# An Acidic Loop Between Two Antibody Chains: A Case Study

A single glutamate dominates this recognition site. It lies in an acidic loop, and both chains of the antibody reach it. The target is Immunity protein 51 of a polymorphic toxin system, from Mycobacteriaceae; the sequence shown may be only one domain of it. The binder is an antibody Fv, whose heavy and light chains are called HC and LC here. Every structure and every binding effect described below is computed, not measured.

Target sequence: MDPFFLDDEDPASVALLLSTGDLTVDAAVEAHGHTPNGDFWTGVAEYLISNYRPDLSDVFEFDPEAGTFAAYGNRDQLLALADLMRPAVTDSDAIGALISTATAAGHEFDD

Starting design: VH: EVQLQQSGAELVKPGASVKLSCTASGFDITEDSIHWVKQRPEQGLEWIGRILPAVGITKYDPKFQGKATITADTSSNTAYLQLSSLTSEDTAVYYCARDLYFFYWGQGTTLTVSS VL: DIVLTQSQKFMSTSVGDRVSVTCKASQNLEDYFAWYQQKPGQSPKALIYSASTRASGVPDRFTGSGSGTDFTLTISNVQSEDLAEYFCQQALTLLRTFGGGTKLEIK

The predicted pose of the binder on its target:
């Protein structure tokens, strides 16, 4: 799951979590004009879903905080979301390219 | 080897507060959840609450809201249980435990509240 | 709260026997259920999780069975070191609740 954490200790409320603000990609996010907080990573999730996994549209509830990305939903779908996001969360070139492409497409990050 | 080492026995007066510790070795506490459980002979085992140290999120049994505060210090690999406004009802053994099904337990800390 | 009832507080047996500890839940747990062993002076130890799966290092003589509301821990070929209190636990909700315990004595 690294760097994500899956909280499955309540079967009725499974969550995919990411602690923000201390990731190696933070410098790249800041260099592209964004704050690497929970709202930013929610925007990344929404962009990736709409463009690569539209089957995951509207299956999650997002509840970001300044220091935390949080998505609630089905366990298998949350694992798929983690896989979808992992390159952006772990690779500075990947997140930089994503921001440039998403911005050019008119996507707005709520960071 | 995975271990949870708890702080030593406490003898405290009613009305005081106490902070019990649970230090992990063999794993990083950000990898999992840390739970706290109270045990009294007549009341059995009672779940107090848990923390997800990776993100700092806590949940409590409503019976312990306002009584218990669970925190973690990831730099020292330690979770804490603070109990406030102590009464004789708080006299118990307190355990920390790790994981969904509590596969690892600390050795327990005996708290005695006595005037 | 989900109530777990262990109707037998004390049970007595002999080495080599088979004993069954029962636990009844106030609602359907599916298999979100576990058994713990607590030997005198020790902390609890997980025996069974997901109703029937043995935890690592637990001998084959410990068997969990049941689902829904009725669960059983069976100890076959009881050994003297099985002297302990046995607790059931539900894991359907984050607020974990436990049975009142069954103390097993070995004659």
């Amino acid at each position: 799951m690294d760097p994500f954490f899956l909280d499955d200790e309540d079967p009725a409320s499974v969550a995919l979590l990411l602690s923000t603000g201390d990731l190696t990609v933070d410098a790249a996010v800041e260099a592209h004009g964004h704050t690497p907080n929970g709202d930013f990573w929610t925007g990344v999730a929404e962009y990736l879903i709409s463009n690569y996994r539209p089957d995951l549209s509207d299956v999650f509830e997002f509840d970001p905080e300044a220091g935390t990305f949080a998505a609630y939903g089905n366990r298998d779908q949350l694992l798929a979301l983690a896989d979808l996001m992992r390159p952006a969360v772990t690779d500075s070139d990947a997140i930089g390219a994503l921001i440039s492409t998403a911005t050019a497409a008119g996507h707005e990050f709520d960071d | 080897e995975v271990q949870l080492q708890q702080s030593g026995a406490e003898l405290v007066k009613p009305g005081a507060s106490v902070k019990l510790s649970c230090t992990a070795s063999g794993f990083d506490i950000t990898e999992d959840s840390i739970h706290w459980v109270k045990q009294r002979p007549e009341q059995g085992l009672e779940w107090i609450g848990r923390i997800l140290p990776a993100v700092g999120i806590t949940k409590y049994d409503p019976k312990f809201q306002g009584k218990a505060t669970i925190t973690a210090d990831t730099s020292s690999n330690t979770a804490y249980l603070q109990l406030s406004s102590l009464t004789s009802e708080d006299t118990a053994v307190y355990y920390c435990a790790r994981d969904l099904y509590f596969f690892y337990w600390g050795q327990g800390t005996t708290l005695t509240v006595s005037s | 709260d989900i109530v777990l009832t262990q109707s037998q507080k004390f049970m007595s047996t002999s080495v080599g026997d088979r004993v069954s500890v029962t636990c009844k839940a106030s609602q359907n747990l599916e298999d979100y259920f576990a058994w713990y062993q607590q030997k005198p002076g020790q902390s609890p130890k997980a025996l069974i999780y997901s109703a029937s799966t043995r935890a690592s290092g637990v001998p084959d003589r410990f068997t969990g069975s049941g689902s829904g509301t009725d669960f059983t821990l069976t100890i076959s070929n009881v050994q003297s070191e099985d002297l302990a209190e046995y607790f059931c636990q539900q894991a359907l909700t984050l607020l974990r609740t436990f049975g009142g315990g069954t103390k097993l004595e070995i004659k």

Residues are numbered sequentially along each chain shown. The glutamate is target Glu9, flanked by Asp8, Asp10 and Pro11. In the starting model, HC Ser33 and HC His35 hydrogen-bond to it, HC Arg50 forms salt bridges with target Asp7 and Glu9, and the side chain of LC Arg96 hydrogen-bonds to the Glu9 backbone. Beside this polar center, HC Leu52 packs against target Phe5 and Asp7, and HC Val55 against target Leu17 and Ser19. LC Tyr32 covers target Pro11, while LC Leu94 rests on target Glu9 and Asp10.

## Trial 1: HC Ser33Gly, HC Leu100Gly, LC Leu95Pro

HC Ser33 hydrogen-bonds to target Glu9. HC Leu100, in CDR-H3, packs on the same glutamate and hydrogen-bonds to it through its backbone. LC Leu95 has no steady target contact. Should these three replacements be made, recognition of the target is predicted to deteriorate severely, so the starting design remains the working design. The variant's pose is too uncertain for its contacts to be read. One plausible factor is that the two glycines remove side chains that meet Glu9.

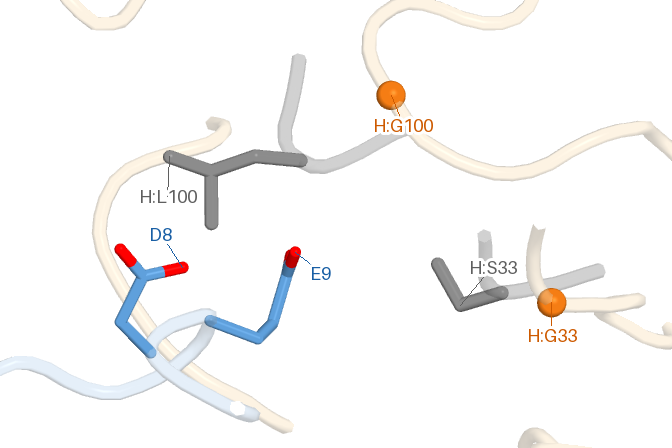
HC Ser33Gly and HC Leu100Gly near target Asp8 and Glu9, with old side chains in gray, new ones in orange and target residues in blue. Throughout, dashed lines are the polar contacts of just the one model drawn; the text counts only contacts that most of the models share.

## Trial 2: HC Thr30Ser, HC Leu100Lys, HC Phe103Val

HC Leu100 again offers its packing and backbone hydrogen bond to target Glu9. HC Thr30 only grazes target Phe5, and HC Phe103 has no steady contact. If the three replacements are introduced, the predicted verdict for binding is improvement, and all three are carried forward. HC Lys100 now forms a salt bridge with target Asp8 while still packing on Glu9; the other two positions contact the target as before. A positive charge plausibly suits this acidic loop better than a leucine, though the trial does not isolate that change.

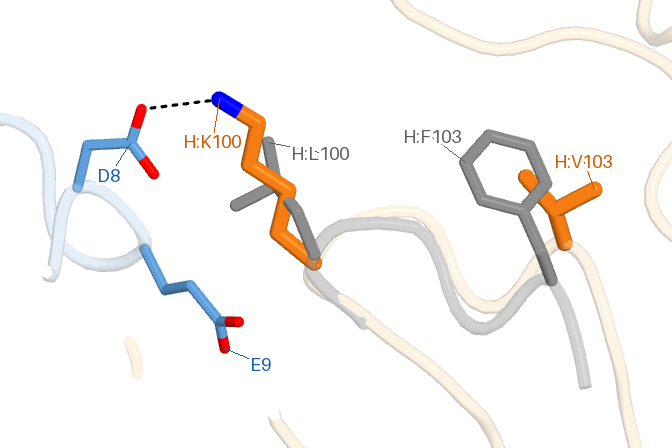
HC Leu100Lys and HC Phe103Val, shown with target Asp8 and Glu9.

## Trial 3: HC His35Arg, LC Tyr32Glu, LC Leu92Asp

HC His35 hydrogen-bonds to target Glu9, LC Tyr32 packs on target Pro11, and LC Leu92 lightly touches target Asp10 and Pro11. The triple variant should, by prediction, bind the target far less tightly than the working design, which stays as it is. HC Arg35 does gain a salt bridge with Glu9, but LC Glu32 keeps only slight contact with Pro11, and LC Asp92 touches the same residues as before. A likely cost is the negative charge that two of the replacements bring to an already acidic site.

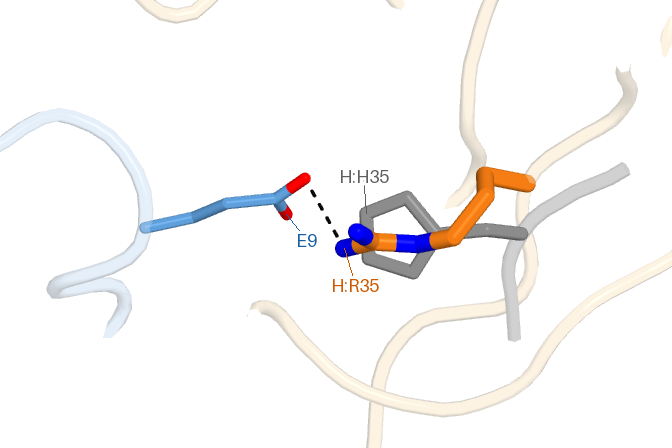
HC His35Arg beside target Glu9.

## Trial 4: HC Arg50Lys, HC Lys100Asn

HC Arg50 bridges target Asp7 and Glu9; HC Lys100 pairs with target Asp8 and packs on Glu9. Together, Arg50Lys and Lys100Asn may render the binder much less potent at binding the target than the working design, according to the prediction. Neither is kept. No reliable pose emerges, so the new contacts remain unknown. Asparagine cannot supply the positive charge of Lys100, which may contribute; whether lysine could do the work of Arg50 is left open.

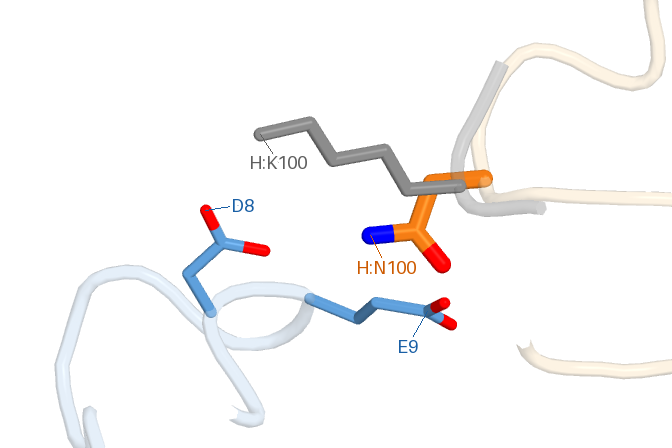
HC Lys100Asn laid onto the earlier design's pose, with target Asp8 and Glu9.

## Trial 5: HC Asp28Pro, HC Val55Phe

HC Asp28 has no steady contact with the target. HC Val55, in CDR-H2, packs on target Leu17 and Ser19. This pair of replacements is expected to raise affinity for the target, and both enter the working design. HC Pro28 still makes no steady contact, whereas HC Phe55 reaches across target Phe5, Leu17, Leu18 and Ser19. The larger aromatic side chain probably buries more of this largely hydrophobic patch, although Asp28Pro may also play a part.

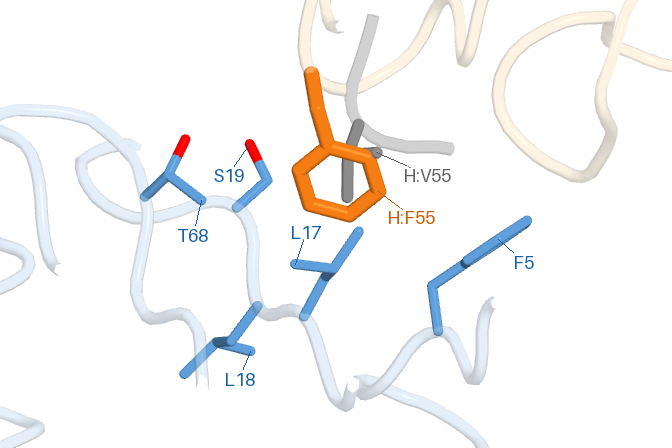
HC Val55Phe against target Phe5, Leu17, Leu18, Ser19 and Thr68.

## Trial 6: HC Leu52Val, HC Lys100His, LC Ala91Ile

HC Leu52 packs on target Phe5 and Asp7. HC Lys100 now packs on target Asp8 and Glu9, bridges Asp8 and adds a backbone hydrogen bond to Glu9. LC Ala91 merely brushes Pro11. Should all three replacements be made, recognition is predicted to deteriorate severely; the working design is retained. HC Val52 keeps Phe5 but loses Asp7, HC His100 loses Asp8, and LC Ile91 has no steady contact. HC Asp99 also comes close to Glu9, like charge facing like. Losing the lysine's pairing with Asp8 is a reasonable partial explanation.

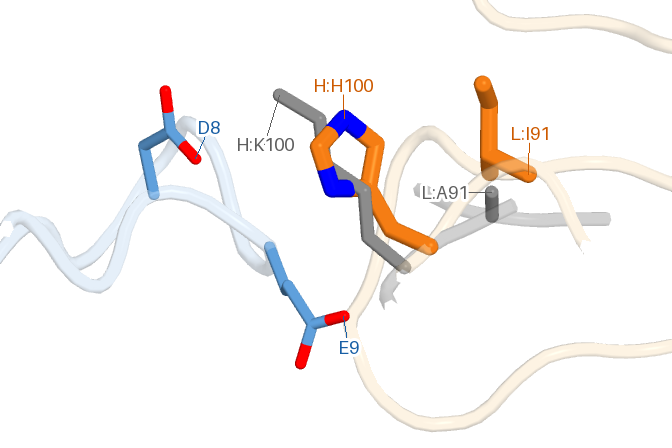
HC Lys100His and LC Ala91Ile, shown with target Asp8 and Glu9.

## Trial 7: HC Phe55Met, HC Lys100Arg

HC Phe55 spans target Phe5, Leu17, Leu18 and Ser19, and HC Lys100 holds target Asp8 and Glu9. If both replacements are introduced, the predicted verdict is marked impairment, and neither is adopted. HC Met55 no longer packs on Phe5. HC Arg100 keeps the salt bridge with Asp8 and adds a side-chain hydrogen bond to that residue's backbone, yet HC Asp99 now sits near Glu9 and LC Leu94 no longer packs there. The lost aromatic contact with Phe5 may matter, but the pair cannot be separated.

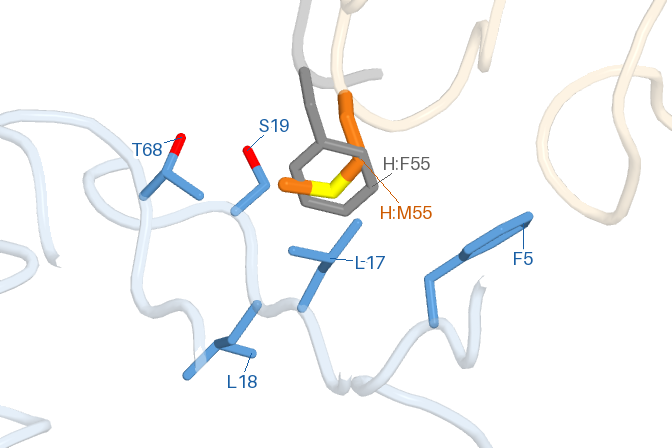
HC Phe55Met against target Phe5, Leu17, Leu18, Ser19 and Thr68.

## Trial 8: HC Arg50Asn, HC Phe55Thr, LC Tyr32Trp

These positions supply the salt bridges to target Asp7 and Glu9, the packing across Phe5 and Leu17 to Ser19, and the cover over Pro11. The variant should, by prediction, bind the target far less tightly than the working design, which therefore stands. Its pose is not dependable enough to show new contacts. Asparagine lacks arginine's charge and threonine lacks phenylalanine's bulk, so two kinds of contact are probably weakened at once.

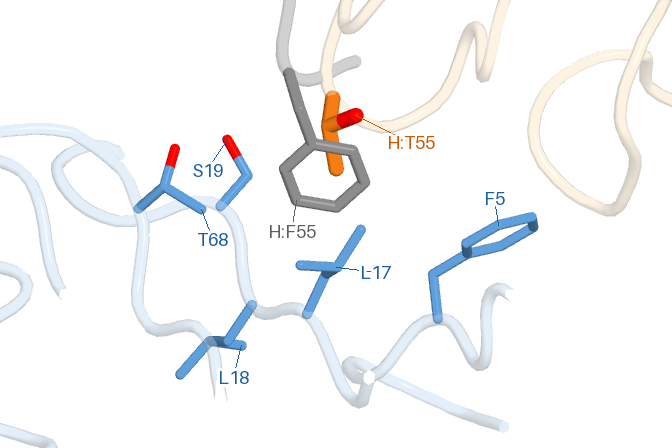
HC Phe55Thr near target Phe5, Leu17, Leu18, Ser19 and Thr68.

## Trial 9: HC Ser33Thr, LC Leu92Arg

HC Ser33 hydrogen-bonds to target Glu9; LC Leu92 lightly touches target Asp10 and Pro11. Making both replacements may render the binder much less potent at binding the target than the working design, the prediction suggests, and neither is carried forward. HC Thr33 nevertheless keeps the hydrogen bond and adds packing on Glu9, while LC Arg92 touches Asp10, Pro11 and Ala12. These contacts do not explain the loss.

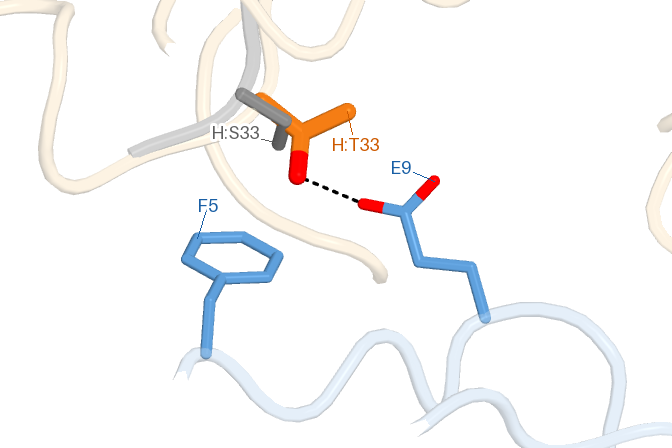
HC Ser33Thr, shown with target Phe5 and Glu9.

## Trial 10: HC Leu52Phe, HC Lys100Arg, LC Leu94Ser

HC Leu52 packs on target Phe5 and Asp7, HC Lys100 engages Asp8 and Glu9, and LC Leu94 packs on Glu9 and Asp10. This triple replacement is expected to lower affinity for the target greatly, leaving the working design unchanged. The model gives no trustworthy pose. Serine is smaller and more polar than leucine, so weaker packing at LC position 94 is one possible factor among three.

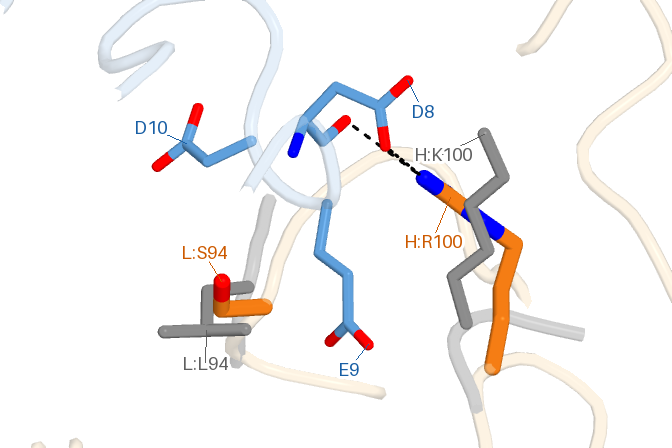
HC Lys100Arg and LC Leu94Ser around target Asp8, Glu9 and Asp10.

## Trial 11: HC Ile57Glu, HC Asp99Gly, LC Arg96Leu

HC Ile57 grazes target Leu17, HC Asp99 grazes target Glu9, and the LC Arg96 side chain hydrogen-bonds to the Glu9 backbone. Should the three replacements be made, recognition is predicted to deteriorate, though less drastically than in the preceding trial. They are set aside. HC Glu57 and LC Leu96 have no steady contact, and HC Gly99 still only grazes Glu9. HC Lys100 exchanges its packing and salt bridge at Asp8 for a side-chain hydrogen bond to the Glu9 backbone, and LC Leu94 no longer packs on Glu9. Leucine's inability to replace arginine's polar contact probably contributes.

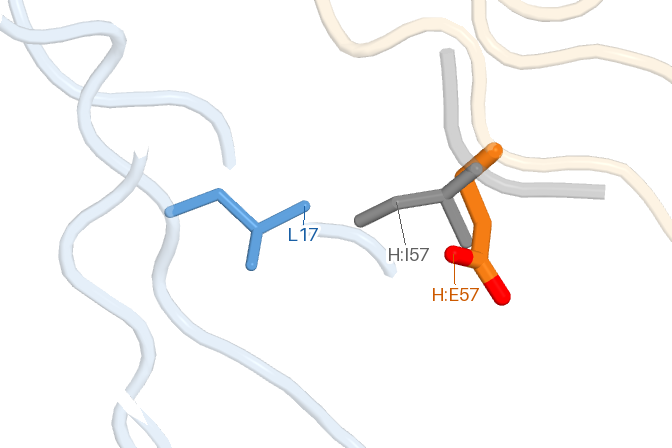
HC Ile57Glu beside target Leu17.

## Trial 12: HC Glu31Ile, HC Ala54Leu, LC Tyr32Ser

HC Glu31 lightly touches target Phe5, HC Ala54 lightly touches Ser19, and LC Tyr32 packs on Pro11. If these replacements are introduced, the predicted verdict for binding is severe impairment; the working design is kept. HC Leu54 gains packing on Ser19, and HC Ile31 touches Phe5 as lightly as before. LC Ser32, however, loses Pro11, and HC Lys100 loses both its packing and its salt bridge at Asp8. Serine is probably too small to replace the tyrosine's cover.

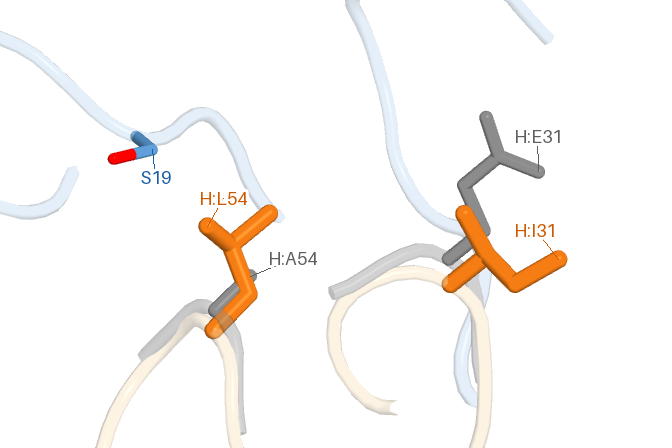
HC Ala54Leu and HC Glu31Ile, shown with target Ser19.

## Trial 13: HC Arg50His, HC Phe55Ile, HC Asp99Asn

HC Arg50 bridges target Asp7 and Glu9, HC Phe55 covers Phe5 and Leu17 to Ser19, and HC Asp99 grazes Glu9. The variant should, by prediction, bind the target far less tightly than the working design, and none of its replacements is kept. Its contacts cannot be read with confidence. Isoleucine is hydrophobic but smaller than phenylalanine and not aromatic, which may reduce the packing; the exchange of arginine could also matter.

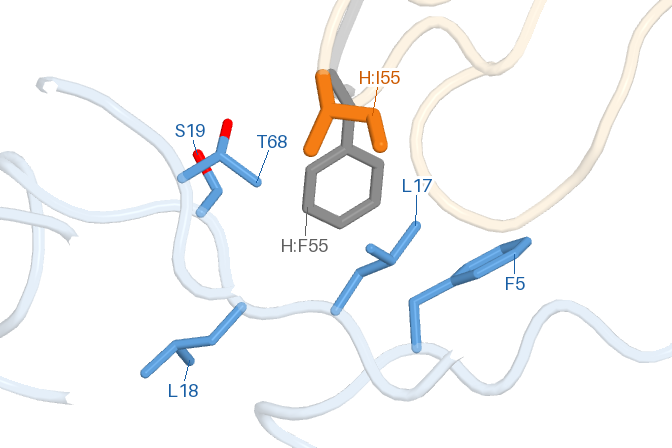
HC Phe55Ile laid onto the earlier design's pose, with target Phe5, Leu17, Leu18, Ser19 and Thr68.

## Trial 14: HC Phe55Thr, HC Lys100Tyr

HC Phe55 provides the broad hydrophobic contact, and HC Lys100 the charge pairing with target Asp8. Together, Phe55Thr and Lys100Tyr may render the binder much less potent at binding the target than the working design, as modelled, so both original residues remain. No firm pose is available. The likely problem is a double loss: less hydrophobic bulk at one position and no positive charge at the other.

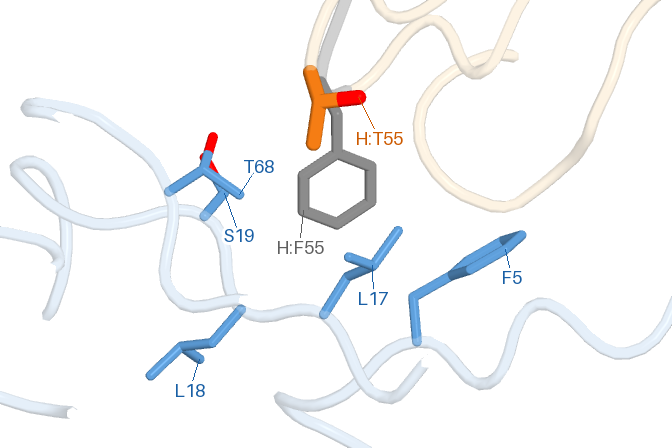
HC Phe55Thr laid onto the earlier design's pose, with target Phe5, Leu17, Leu18, Ser19 and Thr68.

## Trial 15: HC Phe55Met, LC Leu94Phe

HC Phe55 packs on target Phe5, Leu17, Leu18 and Ser19; LC Leu94 packs on target Glu9 and Asp10. This pair is expected to lower affinity for the target greatly, and the working design is unaltered. HC Met55 again misses Phe5, and LC Phe94 packs only on Asp10. HC Lys100 also loses its packing on Asp8 and its backbone hydrogen bond to Glu9. The extra bulk at LC position 94 may fit poorly, but HC Phe55Met could equally be responsible.

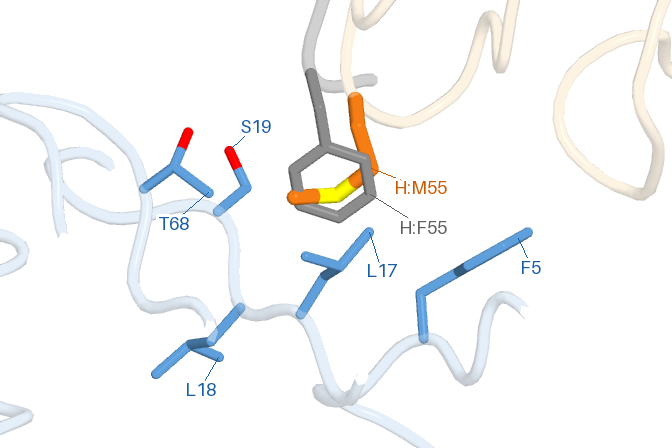
HC Phe55Met in the presence of LC Leu94Phe, with target Phe5, Leu17, Leu18, Ser19 and Thr68.

## Trial 16: HC Glu31Asp, LC Tyr32Phe, LC Leu94Val

HC Glu31 grazes target Phe5, LC Tyr32 packs on Pro11, and LC Leu94 packs on Glu9 and Asp10. Should the three replacements be made, recognition is predicted to deteriorate plainly, and they are not carried forward. HC Asp31 still grazes Phe5 and LC Phe32 still packs on Pro11. LC Val94 only lightly touches Glu9 and Asp10, and HC Lys100 no longer packs on Asp8. Valine's shorter side chain probably accounts for some of the loss.

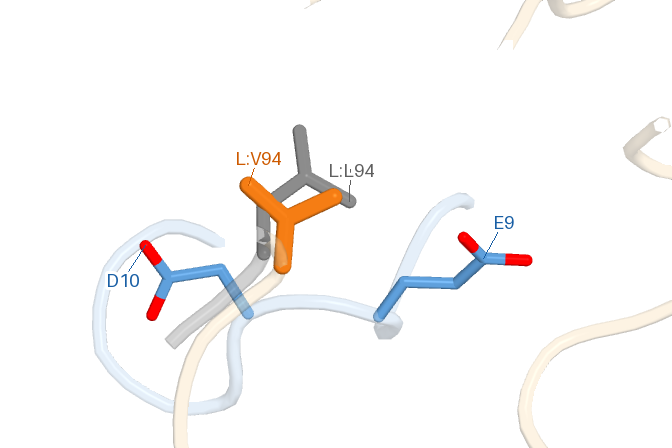
LC Leu94Val beside target Glu9 and Asp10.

## Trial 17: HC Asp32Met, HC Phe55His, LC Leu94His

HC Asp32 lightly touches target Phe5, HC Phe55 packs on Phe5 and Leu17 to Ser19, and LC Leu94 packs on Glu9 and Asp10. If all three are replaced, the predicted verdict for binding is severe impairment, and the working design is retained. The pose is too uncertain to reveal new contacts. Histidine is more polar than phenylalanine or leucine, so it probably suits these two packing positions less well.

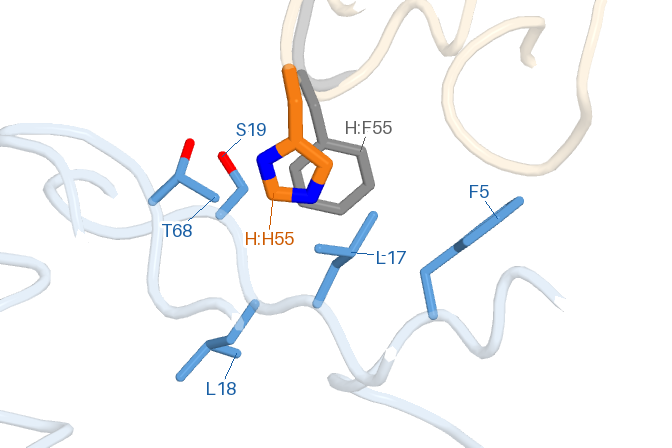
HC Phe55His laid onto the earlier design's pose, with target Phe5, Leu17, Leu18, Ser19 and Thr68.

## The final design

The best design is the one reached in Trial 5. It carries HC Asp28Pro, Thr30Ser, Val55Phe, Leu100Lys and Phe103Val, with the light chain unchanged, and is predicted to bind far better than the starting design.

Final design: VH: EVQLQQSGAELVKPGASVKLSCTASGFPISEDSIHWVKQRPEQGLEWIGRILPAFGITKYDPKFQGKATITADTSSNTAYLQLSSLTSEDTAVYYCARDKYFVYWGQGTTLTVSS VL: DIVLTQSQKFMSTSVGDRVSVTCKASQNLEDYFAWYQQKPGQSPKALIYSASTRASGVPDRFTGSGSGTDFTLTISNVQSEDLAEYFCQQALTLLRTFGGGTKLEIK

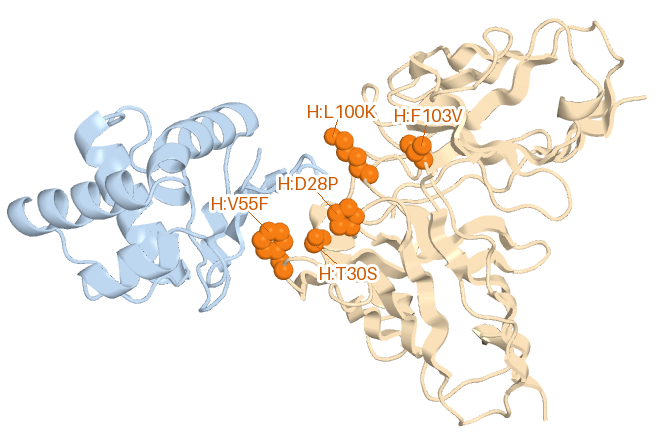
The whole final complex, with the target in pale blue, the binder in pale orange and the side chains that differ from the start as orange spheres.

## What this target wants from a binder

The predictions favor positive charge facing the acidic residues. HC Arg50 spans target Asp7 and Glu9, and its replacement by lysine, asparagine or histidine always accompanies a large predicted loss. HC Lys100 adds a partner for Asp8. Arginine there preserves that salt bridge in the one readable model, yet both trials containing it fare far worse, so charge alone may not be enough.

Next to the charges, the strand surface formed by target Phe5 and Leu17 to Ser19 favors a large aromatic side chain. HC Phe55 fills that role; methionine, threonine, isoleucine and histidine all appear in variants that fare far worse. HC Leu52 supports the same region, and neither valine nor phenylalanine is favored in its place.

Around Glu9, the small polar HC Ser33 and the hydrogen-bonding HC His35 are best retained, as is LC Arg96. On the light chain, LC Tyr32 offers an aromatic cover for target Pro11, and phenylalanine preserves that contact. LC Leu94 favors a medium-sized hydrophobic side chain: serine, histidine, valine and phenylalanine all occur in losing combinations.

The predictions advise against adding negative charge near the acidic loop, trimming the packing residues, or judging a replacement by a single new contact. Every trial combines at least two replacements, so these preferences describe positions worth protecting, not proven individual effects.